# Fitting a Minibinder to an S24/S26 Peptidase Domain

A surface that mixes exposed backbone, hydrophobic side chains and charges poses a chemical problem: a partner must replace the water it displaces with suitable contacts of its own. Here that surface belongs to a peptidase S24/S26A/S26B/S26C domain-containing protein from unclassified Acidobacteriota.

Target sequence: MKLNLSDEPLTVDLLTEALRRTGSAIVAVNGTSMHPTLQFGWRVYLRPAHGEELKVGDIAVFRGERYLTIHRLVWKDRTDGAVHLVFRGDYNRLRERVDASAVIARVVAVEVPGMKRGMERVIAIEPDILAYFYRLSFAFFRLFRPILPKPTAQDGRIGPIGRAARATFAAAERFLSFFLPERR

The 63-residue binder comprises two helices, a strand and a third helix.

Starting sequence: DEDDHFFFYEWMDYLIYGSPEADEAANARYKKYAEADGVSPKYTTLTFEPTPEQEKILKERFF

Modelled complex:
């Protein structure tokens, strides 16, 4: 039996209950937003998780805008006692801000198809170069936040130094994405 | 505290885009690129594959 989790609120409840009762679940990936880390048609192994417990760089399943989705945690903060998370797909660089309460599970392993039927490999998800990049960046900004300048422009425009810093970060992010593990 | 909120991504995007509105425009641009690749640009949808044990548990609970 296979249950499409898009646009089906009961199906989300079924996944949540299975995770609660058995401590794990398997979902198939229908999309490319996590390419190459999670590729279309791959099966991923989930463990229940609370959003507050996720580490920057982890891959999690969460309630998105319309349906459950699966992305990488790139930032955490605390506002008014609530933990907020920023997720991003490895391929598309889009960001999604969600409450920690939206998190359902963490990805712990991926099943990679082999060349022949029945030759599938299950590979534990370990921190990759992109996860370390985000963790380092997160630690750096937390350490230096007190001395970093705040934006001062009326319309939020940034000067040449800010533009250079952003371009460098985006270039590093894109460069490191080419070195993500090739699991096939 | 507001200064703690989204520090790395929001600060870098604020520095580069200059406002939350400009940040939304950048995300919309990335969304267009992903859609041109023929797959949902922001979301990867999921198919739940229950085990036989899970199927039994769920049928008993939701009947």
């Amino acid at each position: 039996m296979k249950l499409n989790l898009s646009d089906e609120p009961l199906t989300v409840d079924l996944l949540t209950e299975a995770l609660r009762r058995t401590g794990s679940a398997i979902v198939a990936v229908n999309g490319t937003s996590m390419h190459p880390t999670l590729q279309f048609g791959w099966r991923v192994y989930l463990r229940p998780a609370h959003g507050e417990e996720l580490k920057v760089g982890d891959i999690a399943v969460f309630r998105g805008e319309r349906y459950l989705t699966i992305h990488r945690l790139v930032w955490k903060d605390r506002t008014d006692g609530a933990v907020h998370l920023v997720f991003r797909g490895d391929y598309n660089r889009l960001r999604e801000r969600v409450d920690a309460s939206a998190v359902i599970a963490r990805v712990v392993a991926v099943e990679v198809p082999g060349m022949k039927r029945g030759m599938e490999r299950v590979i534990a998800i370990e921190p990759d170069i992109l996860a370390y990049f985000y963790r380092l960046s997160f630690a750096f900004f937390r350490l230096f936040r007190p001395i970093l300048p705040k934006p001062t422009a009326q319309d939020g425009r940034i000067g040449p130094i800010g533009r250079a810093a952003r371009a460098t970060f985006a270039a590093a992010e894109r460069f490191l994405s080419f070195f993500l593990p090739e699991r096939r | 505290d507001e200064d703690d909120h989204f520090f790395f991504y929001e600060w870098m995007d604020y520095l580069i885009y200059g406002s939350p509105e400009a940040d939304e425009a950048a995300n919309a641009r990335y969304k267009k690129y992903a859609e041109a690749d023929g797959v949902s640009p922001k979301y990867t949808t999921l198919t739940f594959e229950p085990t036989p044990e899970q199927e039994k548990i769920l049928k008993e609970r939701f009947f």

Binding has not been measured; every structure and effect described here is a computational prediction. Each mutant is compared with the template, the best design so far, and mutations always refer to the binder.

## 1. Phe8→Trp

Phe8, in helix 1, rests against target Trp75, Ser137, Phe141 and Phe169. If it becomes tryptophan, the binder is predicted to bind equally well, so the template stays. The binder shifts, the larger ring meets target Ala165 and Phe169, and binder Leu15 takes over at Trp75, apparently trading one hydrophobic fit for another.

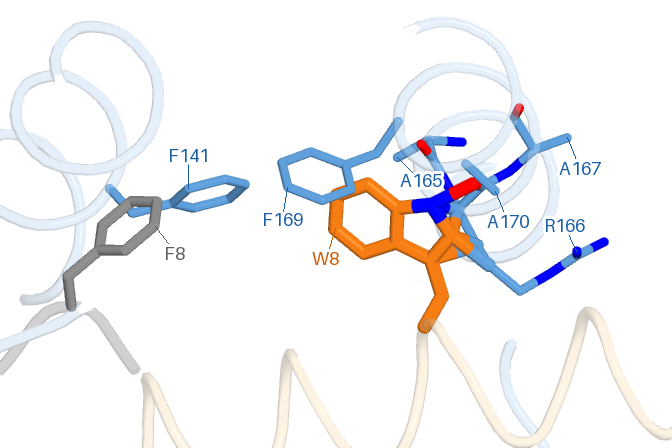
Phe8→Trp near target Phe141, Ala165 and Phe169, with the old binder overlaid on the new pose (old side chain gray, new orange, target residues blue). Only one of the repeated predictions is pictured each time, with dashes for its possible hydrogen bonds; the discussion ignores those that don't recur across predictions.

## 2. Tyr17→Asp

Tyr17, in helix 1, only grazes target Gly156 and Ile158. The mutant is predicted to perform like the template and is set aside. The pose changes and the aspartate finds no lasting partner; there is probably little contact here to lose.

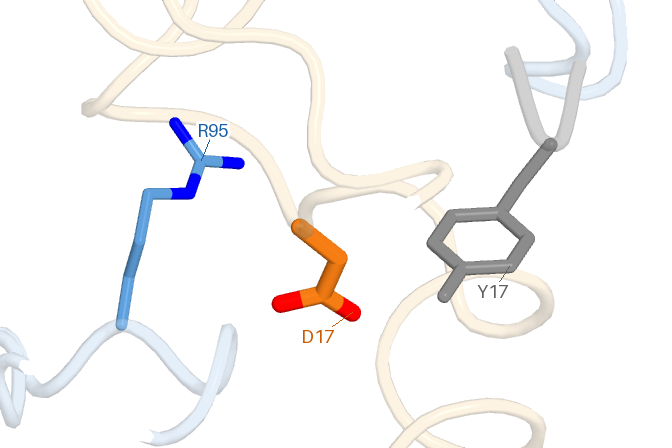
Tyr17→Asp near target Arg95, with the old binder overlaid on the new pose.

## 3. Tyr9→Asp + Arg61→Glu

Tyr9, in helix 1, touches target Phe169, while Arg61, in helix 3, forms a salt bridge with target Glu17. Predicted binding after both mutations is unchanged, and neither is kept. In a shifted pose, Asp9 pairs with target Arg145, and Glu61 pairs with target Arg21 but sits near the like-charged Glu17. Gains and costs may cancel.

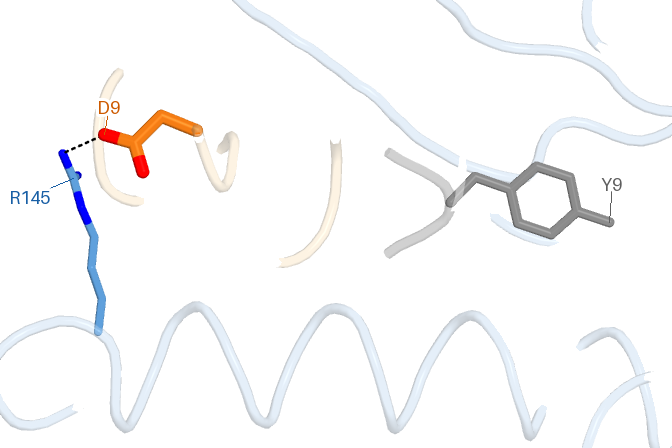
Tyr9→Asp and target Arg145, with the old binder overlaid on the new pose.

## 4. Arg61→Met

Arg61 lies against target Glu17 as well as pairing with its charge. Methionine brings essentially no change in computed binding, and the template stands. The neutral side chain still touches Glu17 as the binder shifts, suggesting that the salt bridge is dispensable.

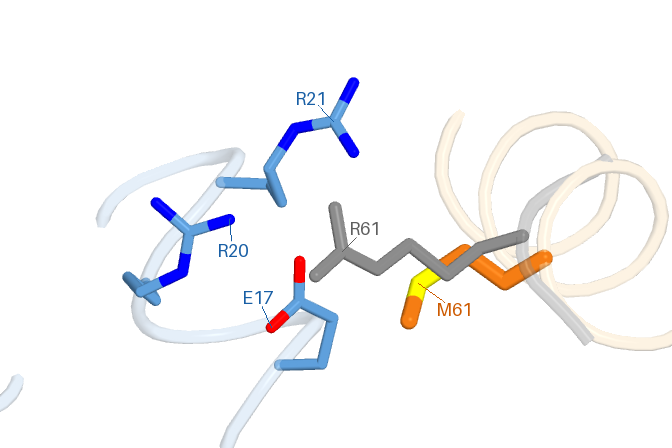
Arg61→Met beside target Glu17, Arg20 and Arg21.

## 5. Asp3→Ser + Phe48→Gly

Asp3, in helix 1, brushes target Arg145. Phe48, in the strand, makes a backbone hydrogen bond with target Leu3 and nestles among Leu3, Leu5, Leu14, Leu15 and Ala18. The predicted outcome is a loss of affinity, and the pair is dropped. The mutant cannot be placed reliably. Emptying a hydrophobic pocket and loosening the strand with glycine is the likelier cause, although neither mutation is tested alone.

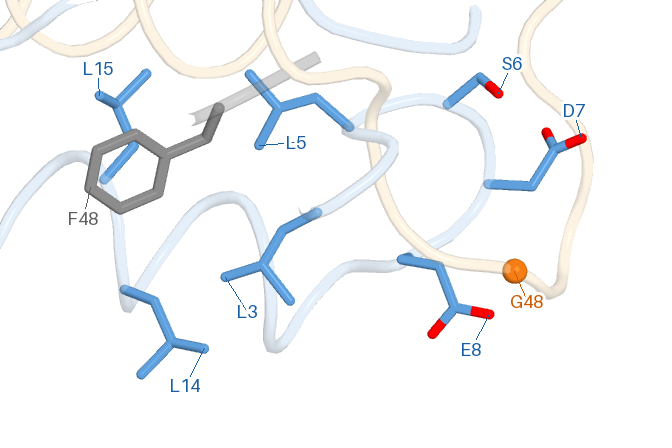
Phe48→Gly, overlaid on the template's pose, near target Leu3, Leu5, Leu14 and Leu15.

## 6. Leu46→Asp

Leu46, also in the strand, pairs its backbone with target Leu5 and fits among Leu5, Val27, Val61 and Ile70. If aspartate replaces it, the binder is expected to bind worse, so leucine stays. No dependable bound arrangement emerges, probably because burying a carboxylate among hydrocarbon side chains strips its water without compensation.

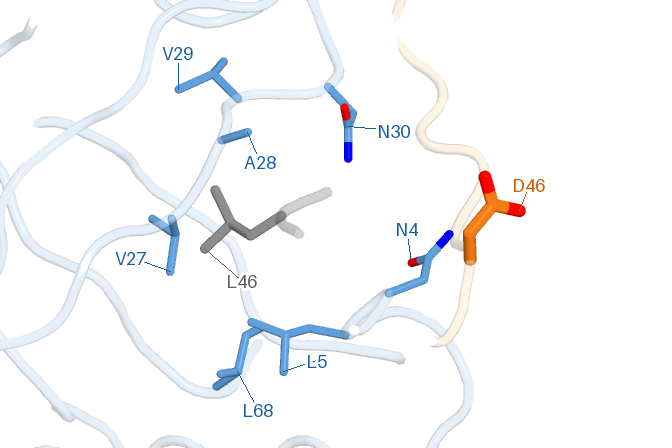
Leu46→Asp, overlaid on the template's pose, near target Leu5, Val27 and Leu68.

## 7. Tyr9→Asp + Asp23→Leu

Tyr9 touches target Phe169, whereas Asp23, in helix 2, has no stable partner. The mutant outperforms the template in the prediction and replaces it. The binder moves: Asp9 forms a salt bridge with target Arg166, and Leu23 lies against target Arg95 and Arg97, whose methylene groups offer nonpolar surface. Either mutation may help, though Asp9 brings no net gain alongside Glu61 in mutant 3.

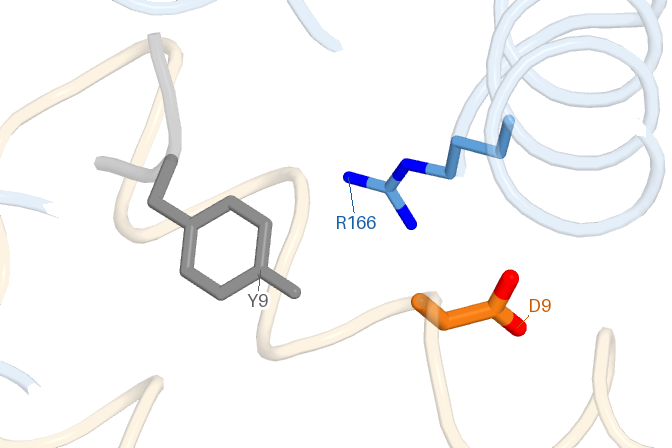
Tyr9→Asp and target Arg166, with the old binder overlaid on the new pose.

## 8. Tyr30→Ile

Tyr30, in helix 2, leans on target Arg93 and Leu94. Modelled binding after the mutation is unchanged, and tyrosine is retained. Isoleucine reaches the same residues, so nonpolar bulk seems sufficient in this pose.

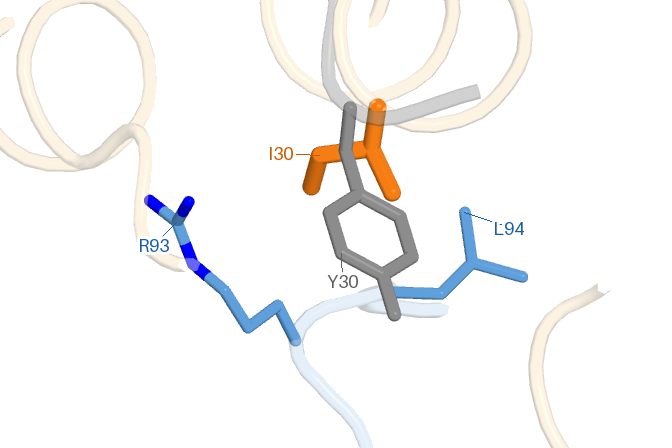
Tyr30→Ile beside target Arg93 and Leu94.

## 9. Met12→Asp + Ile16→Phe

In helix 1, Met12 contacts target Phe141, Arg166 and Phe169; Ile16 touches target Phe141 and Leu148, and its backbone bonds to Arg145. The computed change in binding is negligible, leaving the template in place. Asp12 forms a salt bridge with target Arg166, while Phe16 meets target Phe141, Leu148 and Gly162. These contacts may offset the lost methionine packing.

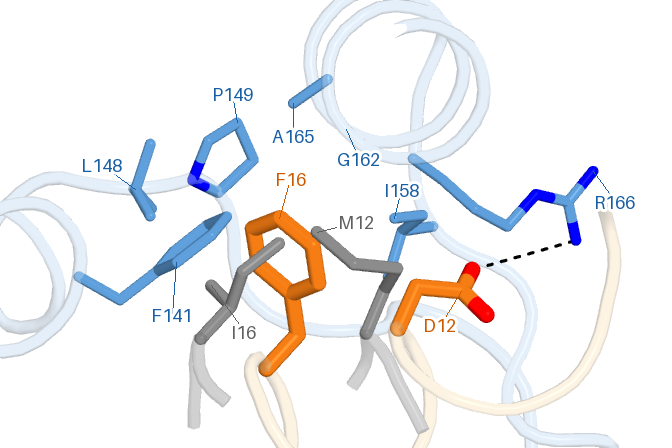
Met12→Asp + Ile16→Phe near target Phe141, Leu148, Gly162 and Arg166.

## 10. Asp37→Leu

Asp37, in helix 2, makes no persistent contact. The predicted outcome is a gain of affinity, and this mutant becomes the template. Leu37 meets target Thr32 and Phe40, plausibly covering surface that a carboxylate suits poorly. The binder also resettles, which may contribute: its Asp4 pairs with target Arg145, while its Asp9 loses the salt bridge to target Arg166.

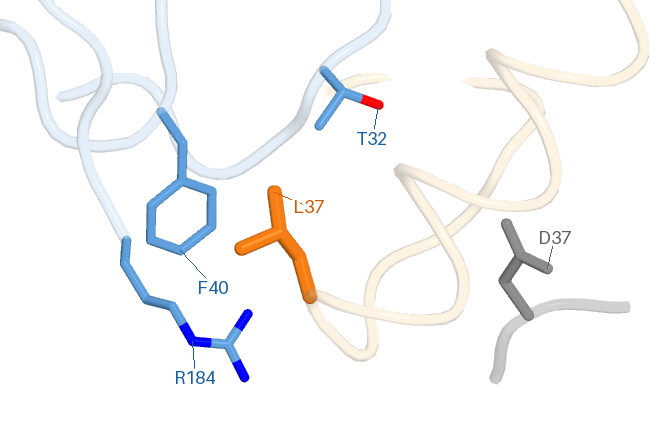
Asp37→Leu near target Thr32 and Phe40, with the old binder overlaid on the new pose.

## 11. Leu46→Phe

Leu46 now sits among target Leu5, Val27, Val61, Thr69 and Ile70. If it becomes phenylalanine, the binder is predicted to bind equally well, so leucine remains. The ring also reaches target Leu15 and Leu68, but binder Phe48 loses touch with target Leu14. Taken with mutant 6, this suggests a pocket that accepts extra bulk more readily than negative charge.

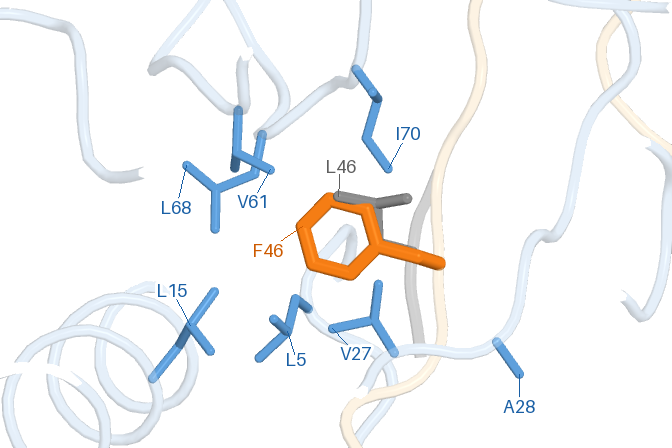
Leu46→Phe among target Leu5, Leu15, Val27, Val61, Leu68 and Ile70.

## 12. Phe62→Asn

Phe62, in helix 3, covers target Leu10, Asp13, Leu14 and Glu17. The modelled mutant performs like the template and is not adopted. Asparagine holds none of these contacts steadily, so this packing near the binder's end probably contributes little.

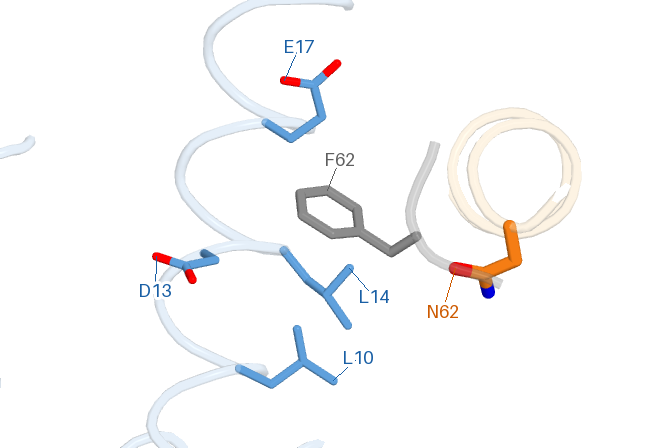
Phe62→Asn near target Leu10, Asp13, Leu14 and Glu17.

## 13. Phe6→Glu

Phe6, in helix 1, has no regular partner on the target. Predicted binding after the mutation is improved, and Glu6 joins the template. It has no partner either, so direct contacts do not explain the gain. Binder Glu10 and Trp11 newly engage target Pro151 and Pro149, respectively; perhaps a more polar outer face helps the helix settle.

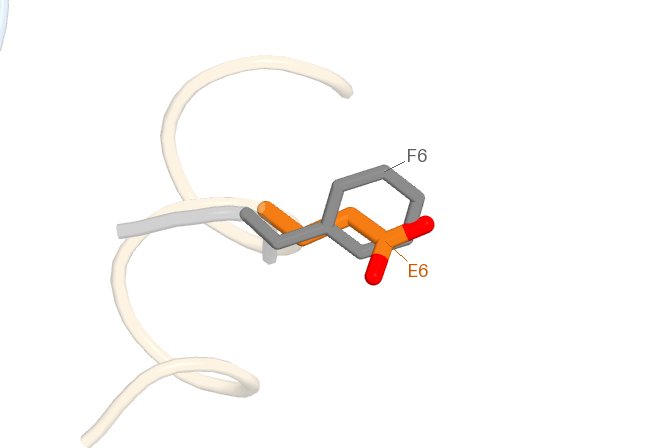
Phe6→Glu, with no target residue close enough to show.

## 14. Asp1→Asn + Glu24→Asp

The terminal Asp1 skims target Trp75 and Asp77, and Glu24, in helix 2, forms a salt bridge with target Arg93. The computed change in binding is an increase, and both mutations are carried forward. Asn1 remains marginal, while Asp24 keeps the bridge and also lies against Arg93; binder Asn27 gains contact with target Tyr91. A closer fit or less repulsion from target Asp77 could be responsible, but the mutations' effects cannot be separated.

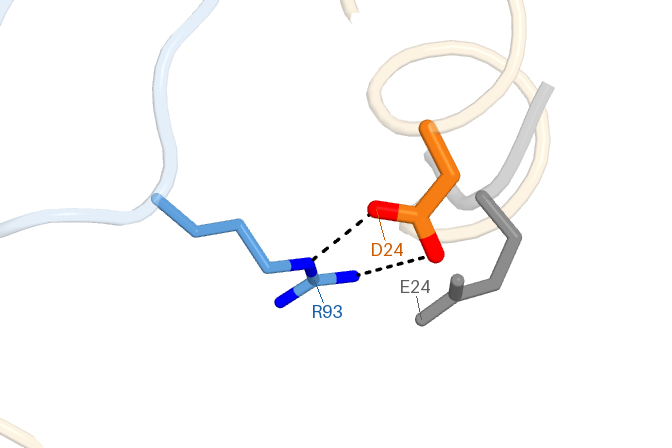
Glu24→Asp beside target Arg93.

## 15. Tyr30→Lys

Tyr30 now lies against target His35, Pro36 and Tyr91, with a backbone hydrogen bond to Thr32. The predicted outcome is a loss of affinity, so tyrosine stays. Lysine touches target Tyr91 and Asn92 and bonds to the Tyr91 backbone, but leaves His35 and Pro36. Binder Leu23 and Asn27 also lose contact with Tyr91. A flexible, charged chain seems a poor substitute for the nonpolar bulk of tyrosine or, in an earlier pose, isoleucine.

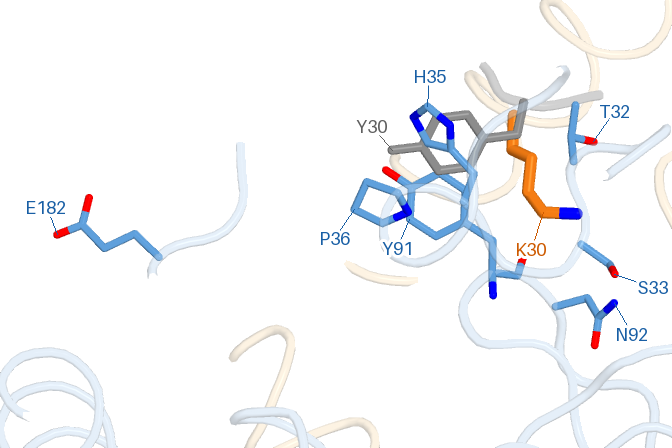
Tyr30→Lys near target Thr32, His35, Pro36, Tyr91 and Asn92.

## What the target asks of a binder

The best design is mutant 14, which carries Asp1→Asn + Phe6→Glu + Tyr9→Asp + Asp23→Leu + Glu24→Asp + Asp37→Leu. It ranks far above the starting design in predicted binding, and its interface is modelled with confidence.

Final sequence: NEDDHEFFDEWMDYLIYGSPEALDAANARYKKYAEALGVSPKYTTLTFEPTPEQEKILKERFF

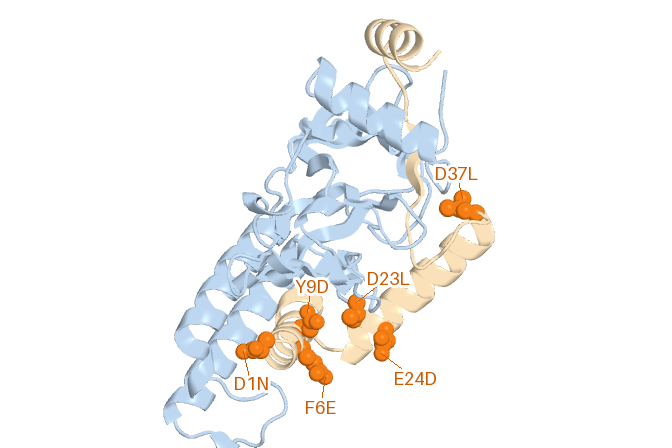
The final complex, with the target pale blue, the binder pale orange and side chains that differ from the start as orange spheres.

The predictions favor a binder anchored by its strand, residues 45–48, which pairs with the target backbone at Leu3, Leu5, Ala28 and Asn30. Binder position 46 suits leucine or phenylalanine, and position 48 probably needs a large hydrophobic side chain too.

In helix 2, they favor nonpolar bulk at position 30 and leucine at 37, against target Phe40. Binder Leu23 and Asp24 both meet target Arg93 in the final model, and binder Asp9 pairs with target Arg95, although each is tested only in a double mutant. Helix 1 turns Phe7, Phe8, Trp11, Met12 and Ile16 toward largely nonpolar target surface, yet tolerates several substitutions and prefers glutamate to phenylalanine at the noncontacting position 6. Positions 61 and 62 appear permissive.

The changes to avoid, on these predictions, are a buried acid at 46, lysine at 30 and, probably, glycine at 48.